Nanobody edits against ribosomal protein uS15

Target, bacterial small ribosomal subunit protein uS15: MPITKEEKQNYVEQFGKDANDSGAPEVQVAILTHRIRELTNHVKDHKKDHHTRRGLVQLVSKRKKMLKYIMRTNAESYVNLVKELSIRG

Starting nanobody, numbered sequentially along the chain: EVQLVESGGGLVQAGGSLRLFCAASGFTIDLLRMAWLRQAPGKRREWVATISSSGDAYYADSVKDRFTISRDNAKNTVSLQMNSLKPEDTAIYFCARQLNYYGGYAPPNFKYWGQGTQVTVSS

Predicted starting complex, target first:
């Protein structure tokens, strides 16, 4: 299912500084992780969907770049975030 | 419509066990911290347990080693296994979403309160 406004707001509240911190890199990583998990589940059932697999690779790459930024700017946040979201280091 | 519905409460003798369930609708719990809190008669709601999206569990000292929080993201549910129950565990138990994962465990850091399920432990 596509991510909803309510789900995005939940991620802002949980991973941002406050309920209005929608631009936080930690929030963007959470949103990307939601989308990555959704597409990963889709690909398990539709292995020949090469367009979705390409999109998944692009999302994973984008999340990796965001995580590198967080690691450079706030290493404690990086450690907590990857643990919280179960992102393999 | 966002909703959390608790179930599984009842009357149990001291030393007994009970399993509570929380069903979420209107949102996915997948990446969110979920929690149980409780309110004994005449007391404020107090935090009982939290489970992170990765499955790490945190407990109030009063229930540590007796209660186990778990989640089933596929069913969009949270459960609380309560063992070695004491009369002091008598309360209405609430499922909730934790707002900020840096935040403390005071009730204002929780949202989407259900109606609760009564647990009564007799001596």
């Amino acid at each position: 299912m596509p991510i909803t406004k309510e789900e995005k707001q939940n991620y802002v509240e949980q991973f941002g500084k406050d309920a209005n911190d929608s631009g936080a890199p930690e929030v963007q990583v959470a949103i990307l992780t939601h989308r990555i998990r959704e597409l990963t589940n889709h690909v398990k059932d539709h292995k020949k969907d090469h367009h979705t697999r390409r999109g998944l690779v692009q999302l994973v790459s984008k999340r990796k770049k965001m995580l590198k930024y967080i690691m450079r700017t706030n290493a404690e946040s990086y450690v907590n975030l990857v643990k919280e979201l179960s992102i393999r280091g | 419509e966002v909703q959390l519905v608790e179930s599984g409460g009842g009357l149990v003798q001291a030393g007994g066990s009970l399993r509570l369930f929380c069903a979420a609708s209107g949102f996915t719990i997948d990446l969110l911290r979920m929690a149980w809190l409780r309110q004994a008669p005449g007391k404020r709601r107090e935090w009982v347990a939290t489970i992170s999206s990765s499955g790490d569990a945190y407990y109030a000292d009063s229930v540590k080693d007796r209660f186990t929080i778990s989640r089933d993201n596929a069913k969009n549910t949270v459960s609380l296994q309560m063992n070695s129950l004491k009369p002091e565990d008598t309360a209405i138990y609430f499922c909730a979403r934790q707002l900020n994962y840096y935040g403390g465990y005071a009730p204002p850091n929780f949202k989407y309160w259900g109606q609760g399920t009564q647990v009564t432990v007799s001596s």

All structures and changes in binding described here are computed predictions, not measurements.

Trial 1. The edits are A106P/K111D, in CDR3 of the starting nanobody. A106 has no lasting contact with the target, while K111 forms a salt bridge with target E13. The result is a large predicted loss, and both are dropped. The variant cannot be placed reliably on the target. Either the charge reversal or a proline constraining the loop could be responsible.

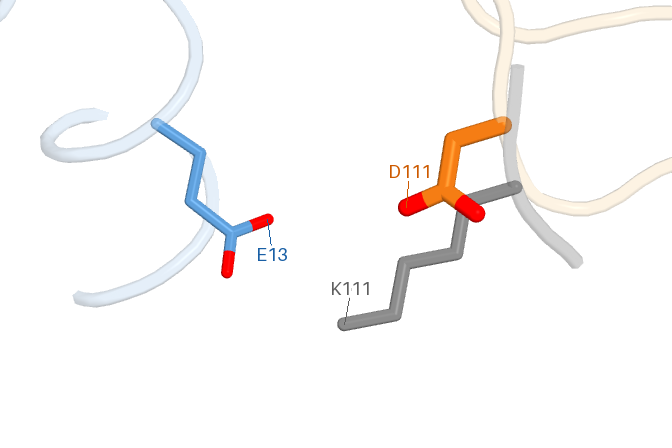
K111D and target E13, with the old side chain gray, the new one orange and the target blue, as in all close-ups. These views use one predicted model apiece and draw its polar contacts as dashes; some don't hold up in repeat predictions, and the text doesn't count them.

Trial 2. K111D is tried alone, replacing the lysine that pairs with target E13. It is strongly disfavored by the calculation, and the starting design remains the current lead. Again no dependable complex emerges, so the proline is not needed to explain the previous loss. An aspartate facing the target's glutamate probably turns attraction into repulsion.

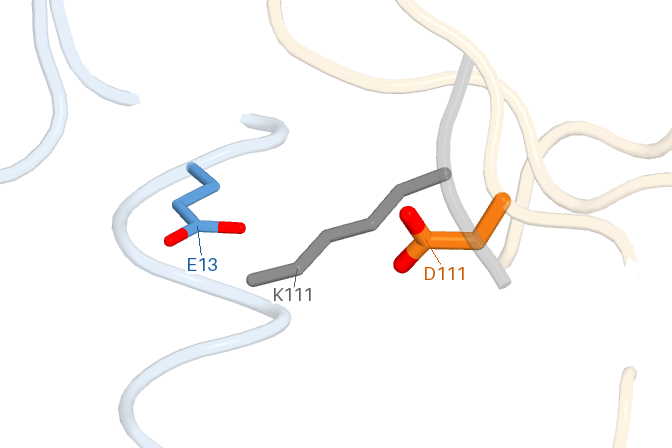
The K111D edit beside target E13.

Trial 3. D56E lengthens the CDR2 acid that forms a salt bridge with target K83. Predicted affinity is essentially unchanged, and D56 stays. The glutamate makes the same bridge, suggesting that the flexible lysine accommodates either length.

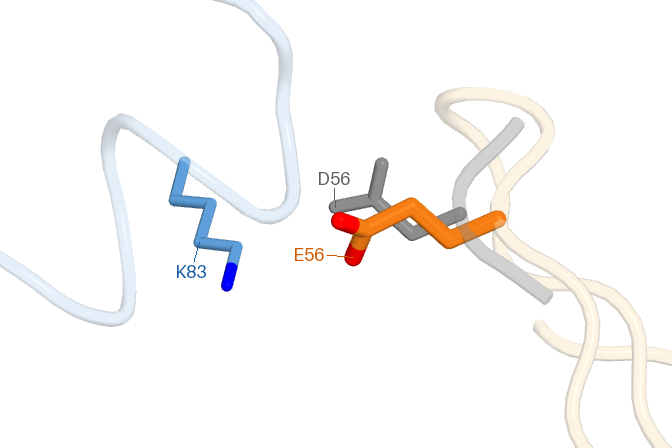
The D56E edit with target K83.

Trial 4. L32N replaces a CDR1 leucine that rests against target N10, Y11 and Q14. The edit is expected to hurt greatly and is discarded. No reliable binding arrangement is found. Asparagine is similar in size but polar, so the site likely depends on leucine's hydrocarbon surface meeting the target's tyrosine and its neighbors.

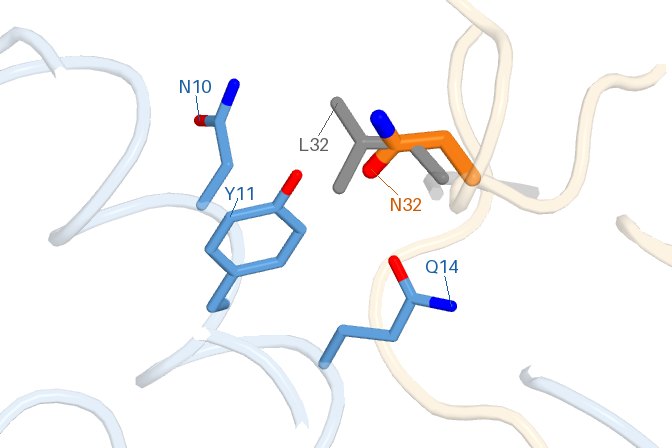
L32N among target N10, Y11 and Q14.

Trial 5. L31I/S52D spans CDR1 and CDR2. L31 nestles among target Y11, T33, H34, R37 and L85, with a backbone hydrogen bond to Q14, while the binder's S52 only grazes target E84. Predicted affinity decreases, and neither edit is kept. I31 retains target Y11, Q14 and L85 and reaches A30, but leaves T33, H34 and R37. The new D52 bridges to target K83 yet sits near the like charge of E84, and binder Y101 loses its backbone bond to target Q14. A poorer fit of the beta-branched isoleucine, repulsion between acids, or both may be the cause.

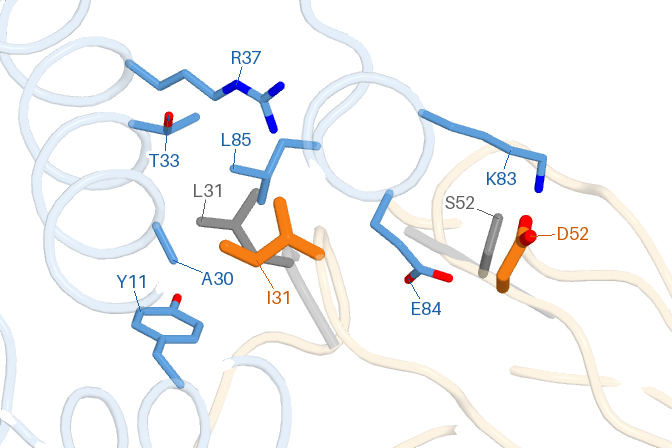
L31I/S52D with target Y11, A30, T33, R37, K83, E84 and L85.

Trial 6. R97P changes an arginine at the base of CDR3 that lies against target N10 and pairs with E13. The edit is predicted to diminish binding sharply, so R97 is retained. There is no trustworthy complex to inspect. Proline has neither the charge nor the reach of arginine, and may also distort the backbone leading into the loop.

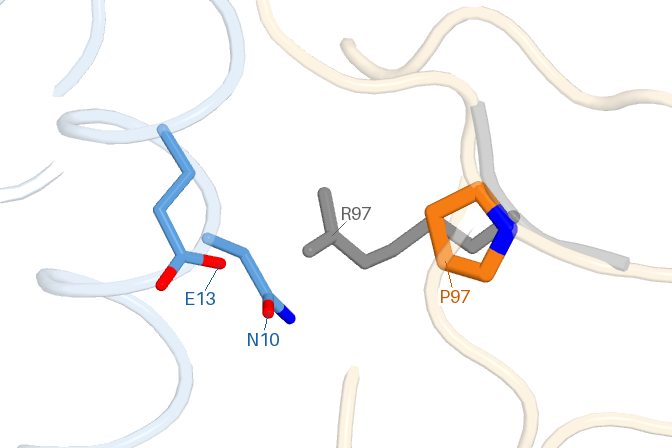
R97P beside target N10 and E13.

Trial 7. D30E extends the CDR1 acid that forms a salt bridge with target R37. The edit is expected to help, and this variant becomes the current lead. E30 keeps the bridge, and binder T28 now hydrogen-bonds to target E7 instead of simply touching it. Binder L99 trades its backbone bond with target Q14 for contact with E13. The extra methylene may let the charges pair while the loops settle more comfortably.

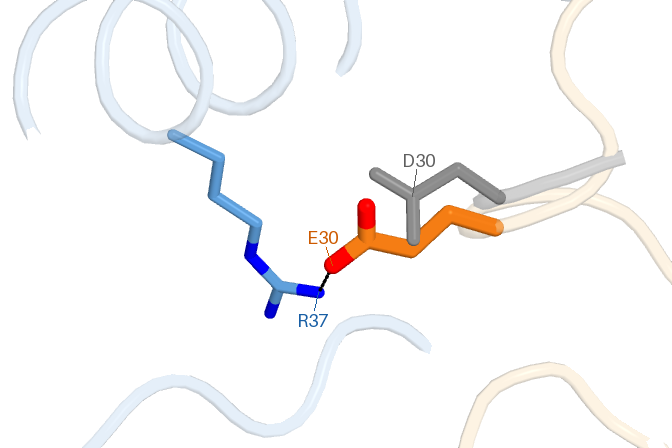
The D30E edit with target R37.

Trial 8. E30D/L99I shortens the acid paired with target R37 and replaces the CDR3 leucine touching target E13. The pair is disfavored by the calculation, and the current lead stands. D30 still makes the salt bridge, and I99 forms a backbone bond with target Q14, but the hydrogen bonds from binder T28 to target E7 and binder N100 to target G16 disappear. Undoing D30E could account for the loss, leaving the isoleucine's own effect unclear.

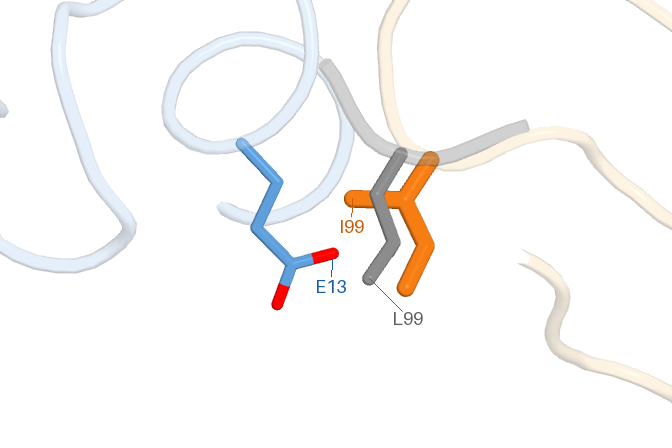
The L99I edit beside target E13.

Trial 9. L32H/L99H puts histidine in place of the CDR1 leucine against target N10, Y11 and Q14 and the CDR3 leucine against target E13. Predicted affinity decreases steeply, and both edits are set aside. The calculation settles on no credible complex. A polar ring at position 32 may disturb the same packing as asparagine, although L99H could contribute.

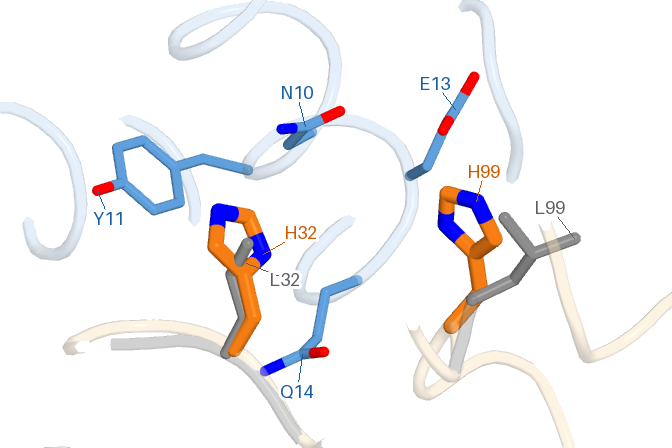
L32H/L99H overlaid on the earlier design's pose, with target N10, Y11, E13 and Q14.

Trial 10. S53Y replaces a CDR2 serine that hydrogen-bonds to the backbone of target E84. A large predicted loss follows, and the serine stays. Y53 lies against target F15, E84 and L85 and bonds to E84 through its own backbone. Elsewhere, binder V2, T28 and E30 lose their interactions with target E6, E7 and R37, respectively. The bulky ring seems to gain local contact by shifting the nanobody away from other partners.

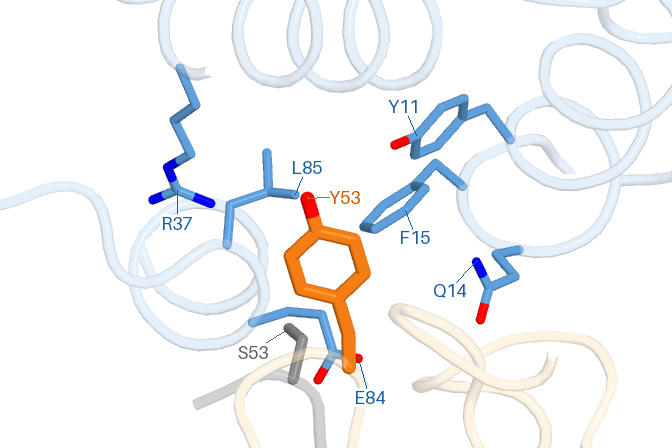
S53Y with target Y11, Q14, F15, R37, E84 and L85.

Trial 11. S53Q puts a flexible amide in place of the same serine, the one bonded to the backbone of target E84. It is expected to hurt severely and is not adopted. No convincing bound structure results. Together with the tyrosine, this suggests that position 53 has room for only a small side chain.

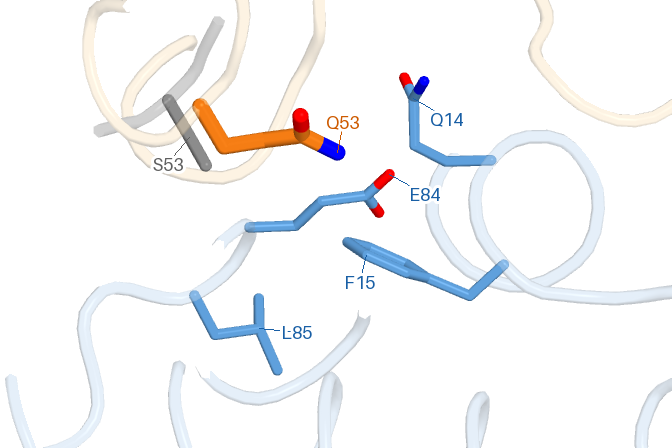
S53Q with target Q14, F15, E84 and L85.

Trial 12. L32Y/D56Y changes the CDR1 leucine contacting target N10, Y11 and Q14 and the CDR2 aspartate paired with target K83. The combination is predicted to diminish binding greatly, leaving the current lead unchanged. The new contacts cannot be assigned reliably. Tyrosine may be too large at position 32 and cannot supply a salt bridge at 56, but these effects are not separated.

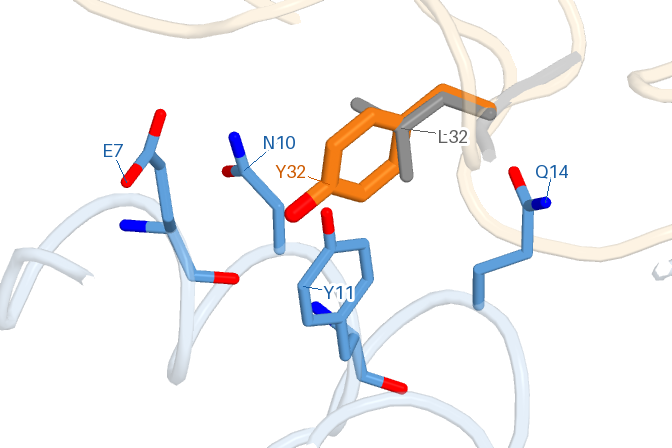
L32Y overlaid on the earlier design's pose, with target E7, N10, Y11 and Q14.

Trial 13. S54N alters a CDR2 serine that only brushes target K83, E84 and S86. The edit is predicted to boost binding and joins D30E in the current lead. N54 hydrogen-bonds to the backbone of target K83 and rests against E84, with which it also makes a backbone-to-backbone bond. Binder S53 gives up its bond to target E84, and backbone bonding to target Q14 shifts from binder L31 to Q98 and L99. The longer amide probably spans a gap that serine cannot.

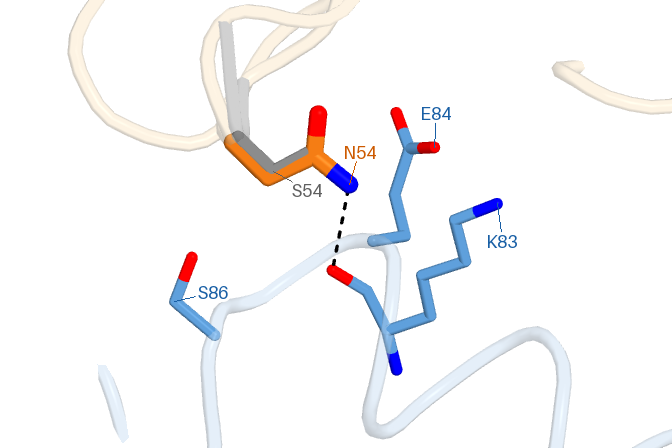
S54N beside target K83, E84 and S86.

Trial 14. Both edits of L99N/Y102N lie in CDR3. L99 touches target E13 and bonds through its backbone to Q14, while binder Y102 leans on target N80 and hydrogen-bonds to it. The outcome is a predicted gain, and both enter the current lead. The asparagines make only glancing contact with those partners. Binder R97 now presses against target E13 and binder Y101 bonds to the backbone of target L81, but binder K111 loses its salt bridge and Y112 its hydrogen bonds to target E6 and N10. The contacts do not clearly explain the gain, and neither edit can be credited alone.

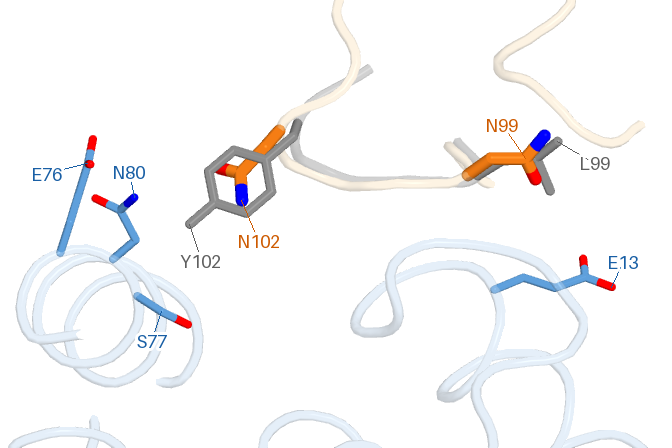
L99N/Y102N with target E13, E76, S77 and N80.

Trial 15. N100P replaces a CDR3 asparagine that bonds backbone to backbone with target E13 and also hydrogen-bonds to the backbone of target G16. The calculation heavily disfavors it, and N100 remains. The variant has no well-defined position on the target. Proline lacks both a backbone NH and a side-chain amide, so it probably cannot keep these bonds, and it may bend the loop.

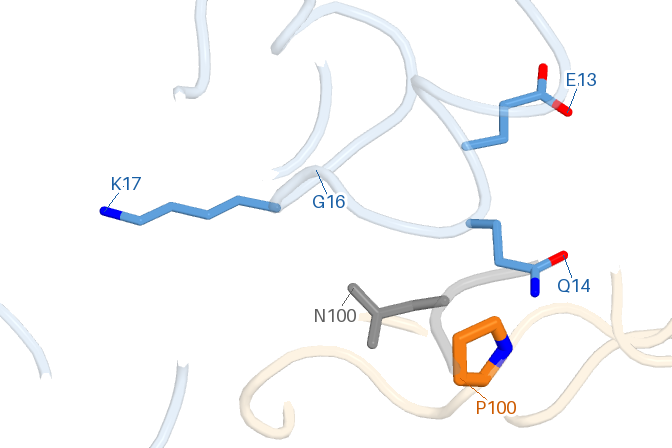
N100P with target E13, Q14, G16 and K17.

Trial 16. F27W/L31M changes CDR1, where F27 touches target E7 and the binder's L31 sits among target Y11, T33, H34, R37 and L85. Predicted affinity decreases greatly, and neither edit is carried forward. W27 contacts target N10 instead of E7, while M31 gains target A30 and loses R37. The larger ring may displace the loop, or methionine may fit less well than leucine, but the pair does not reveal which.

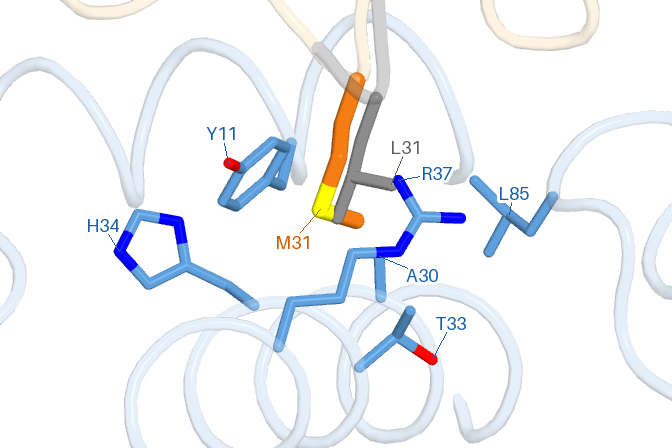
L31M among target Y11, A30, T33, H34, R37 and L85.

The best design overall comes from trial 14 and carries D30E/S54N/L99N/Y102N. It shows a large predicted gain over the start, with a confidently modelled interface.

Final sequence: EVQLVESGGGLVQAGGSLRLFCAASGFTIELLRMAWLRQAPGKRREWVATISSNGDAYYADSVKDRFTISRDNAKNTVSLQMNSLKPEDTAIYFCARQNNYNGGYAPPNFKYWGQGTQVTVSS

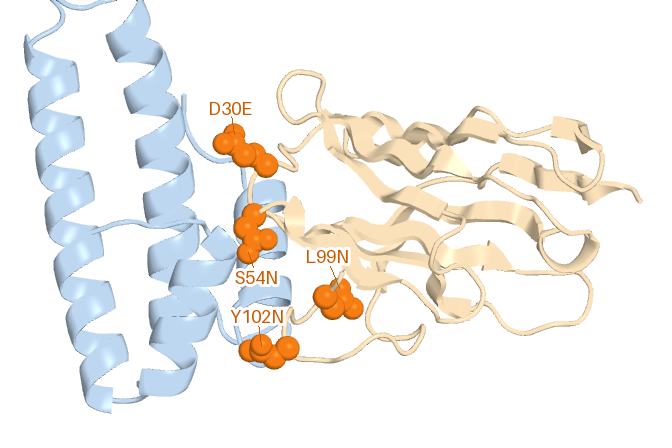
The whole final complex, with the target pale blue, the binder pale orange and the side chains that differ from the start as orange spheres.

Against this target, the predictions favor a hydrophobic center ringed by polar contacts. Binder L31 and L32 cover the helical surface around target Y11, and the aromatic Y101 lies against target Q14, F15, N80, L81 and E84. Around them, charges are complementary: binder E30 meets target R37, binder R33 meets target E84, and binder R97 meets target E13. Glutamate is preferred to aspartate at binder position 30, either acid serves at 56, and asparagines at 54 and 100 reach the target's backbone. Asparagines at 99 and 102 are favored as a pair. The roles of binder R33 and Y101 rest on modelled contacts alone, since neither is varied.

The predictions argue against larger side chains at binder position 53, aspartate at 111 near target E13, proline at 97 or 100, and a polar replacement for L32. Every variant that changes L31 or L32 is disfavored, though only L32N is tested alone, so keeping both leucines is the best-supported choice.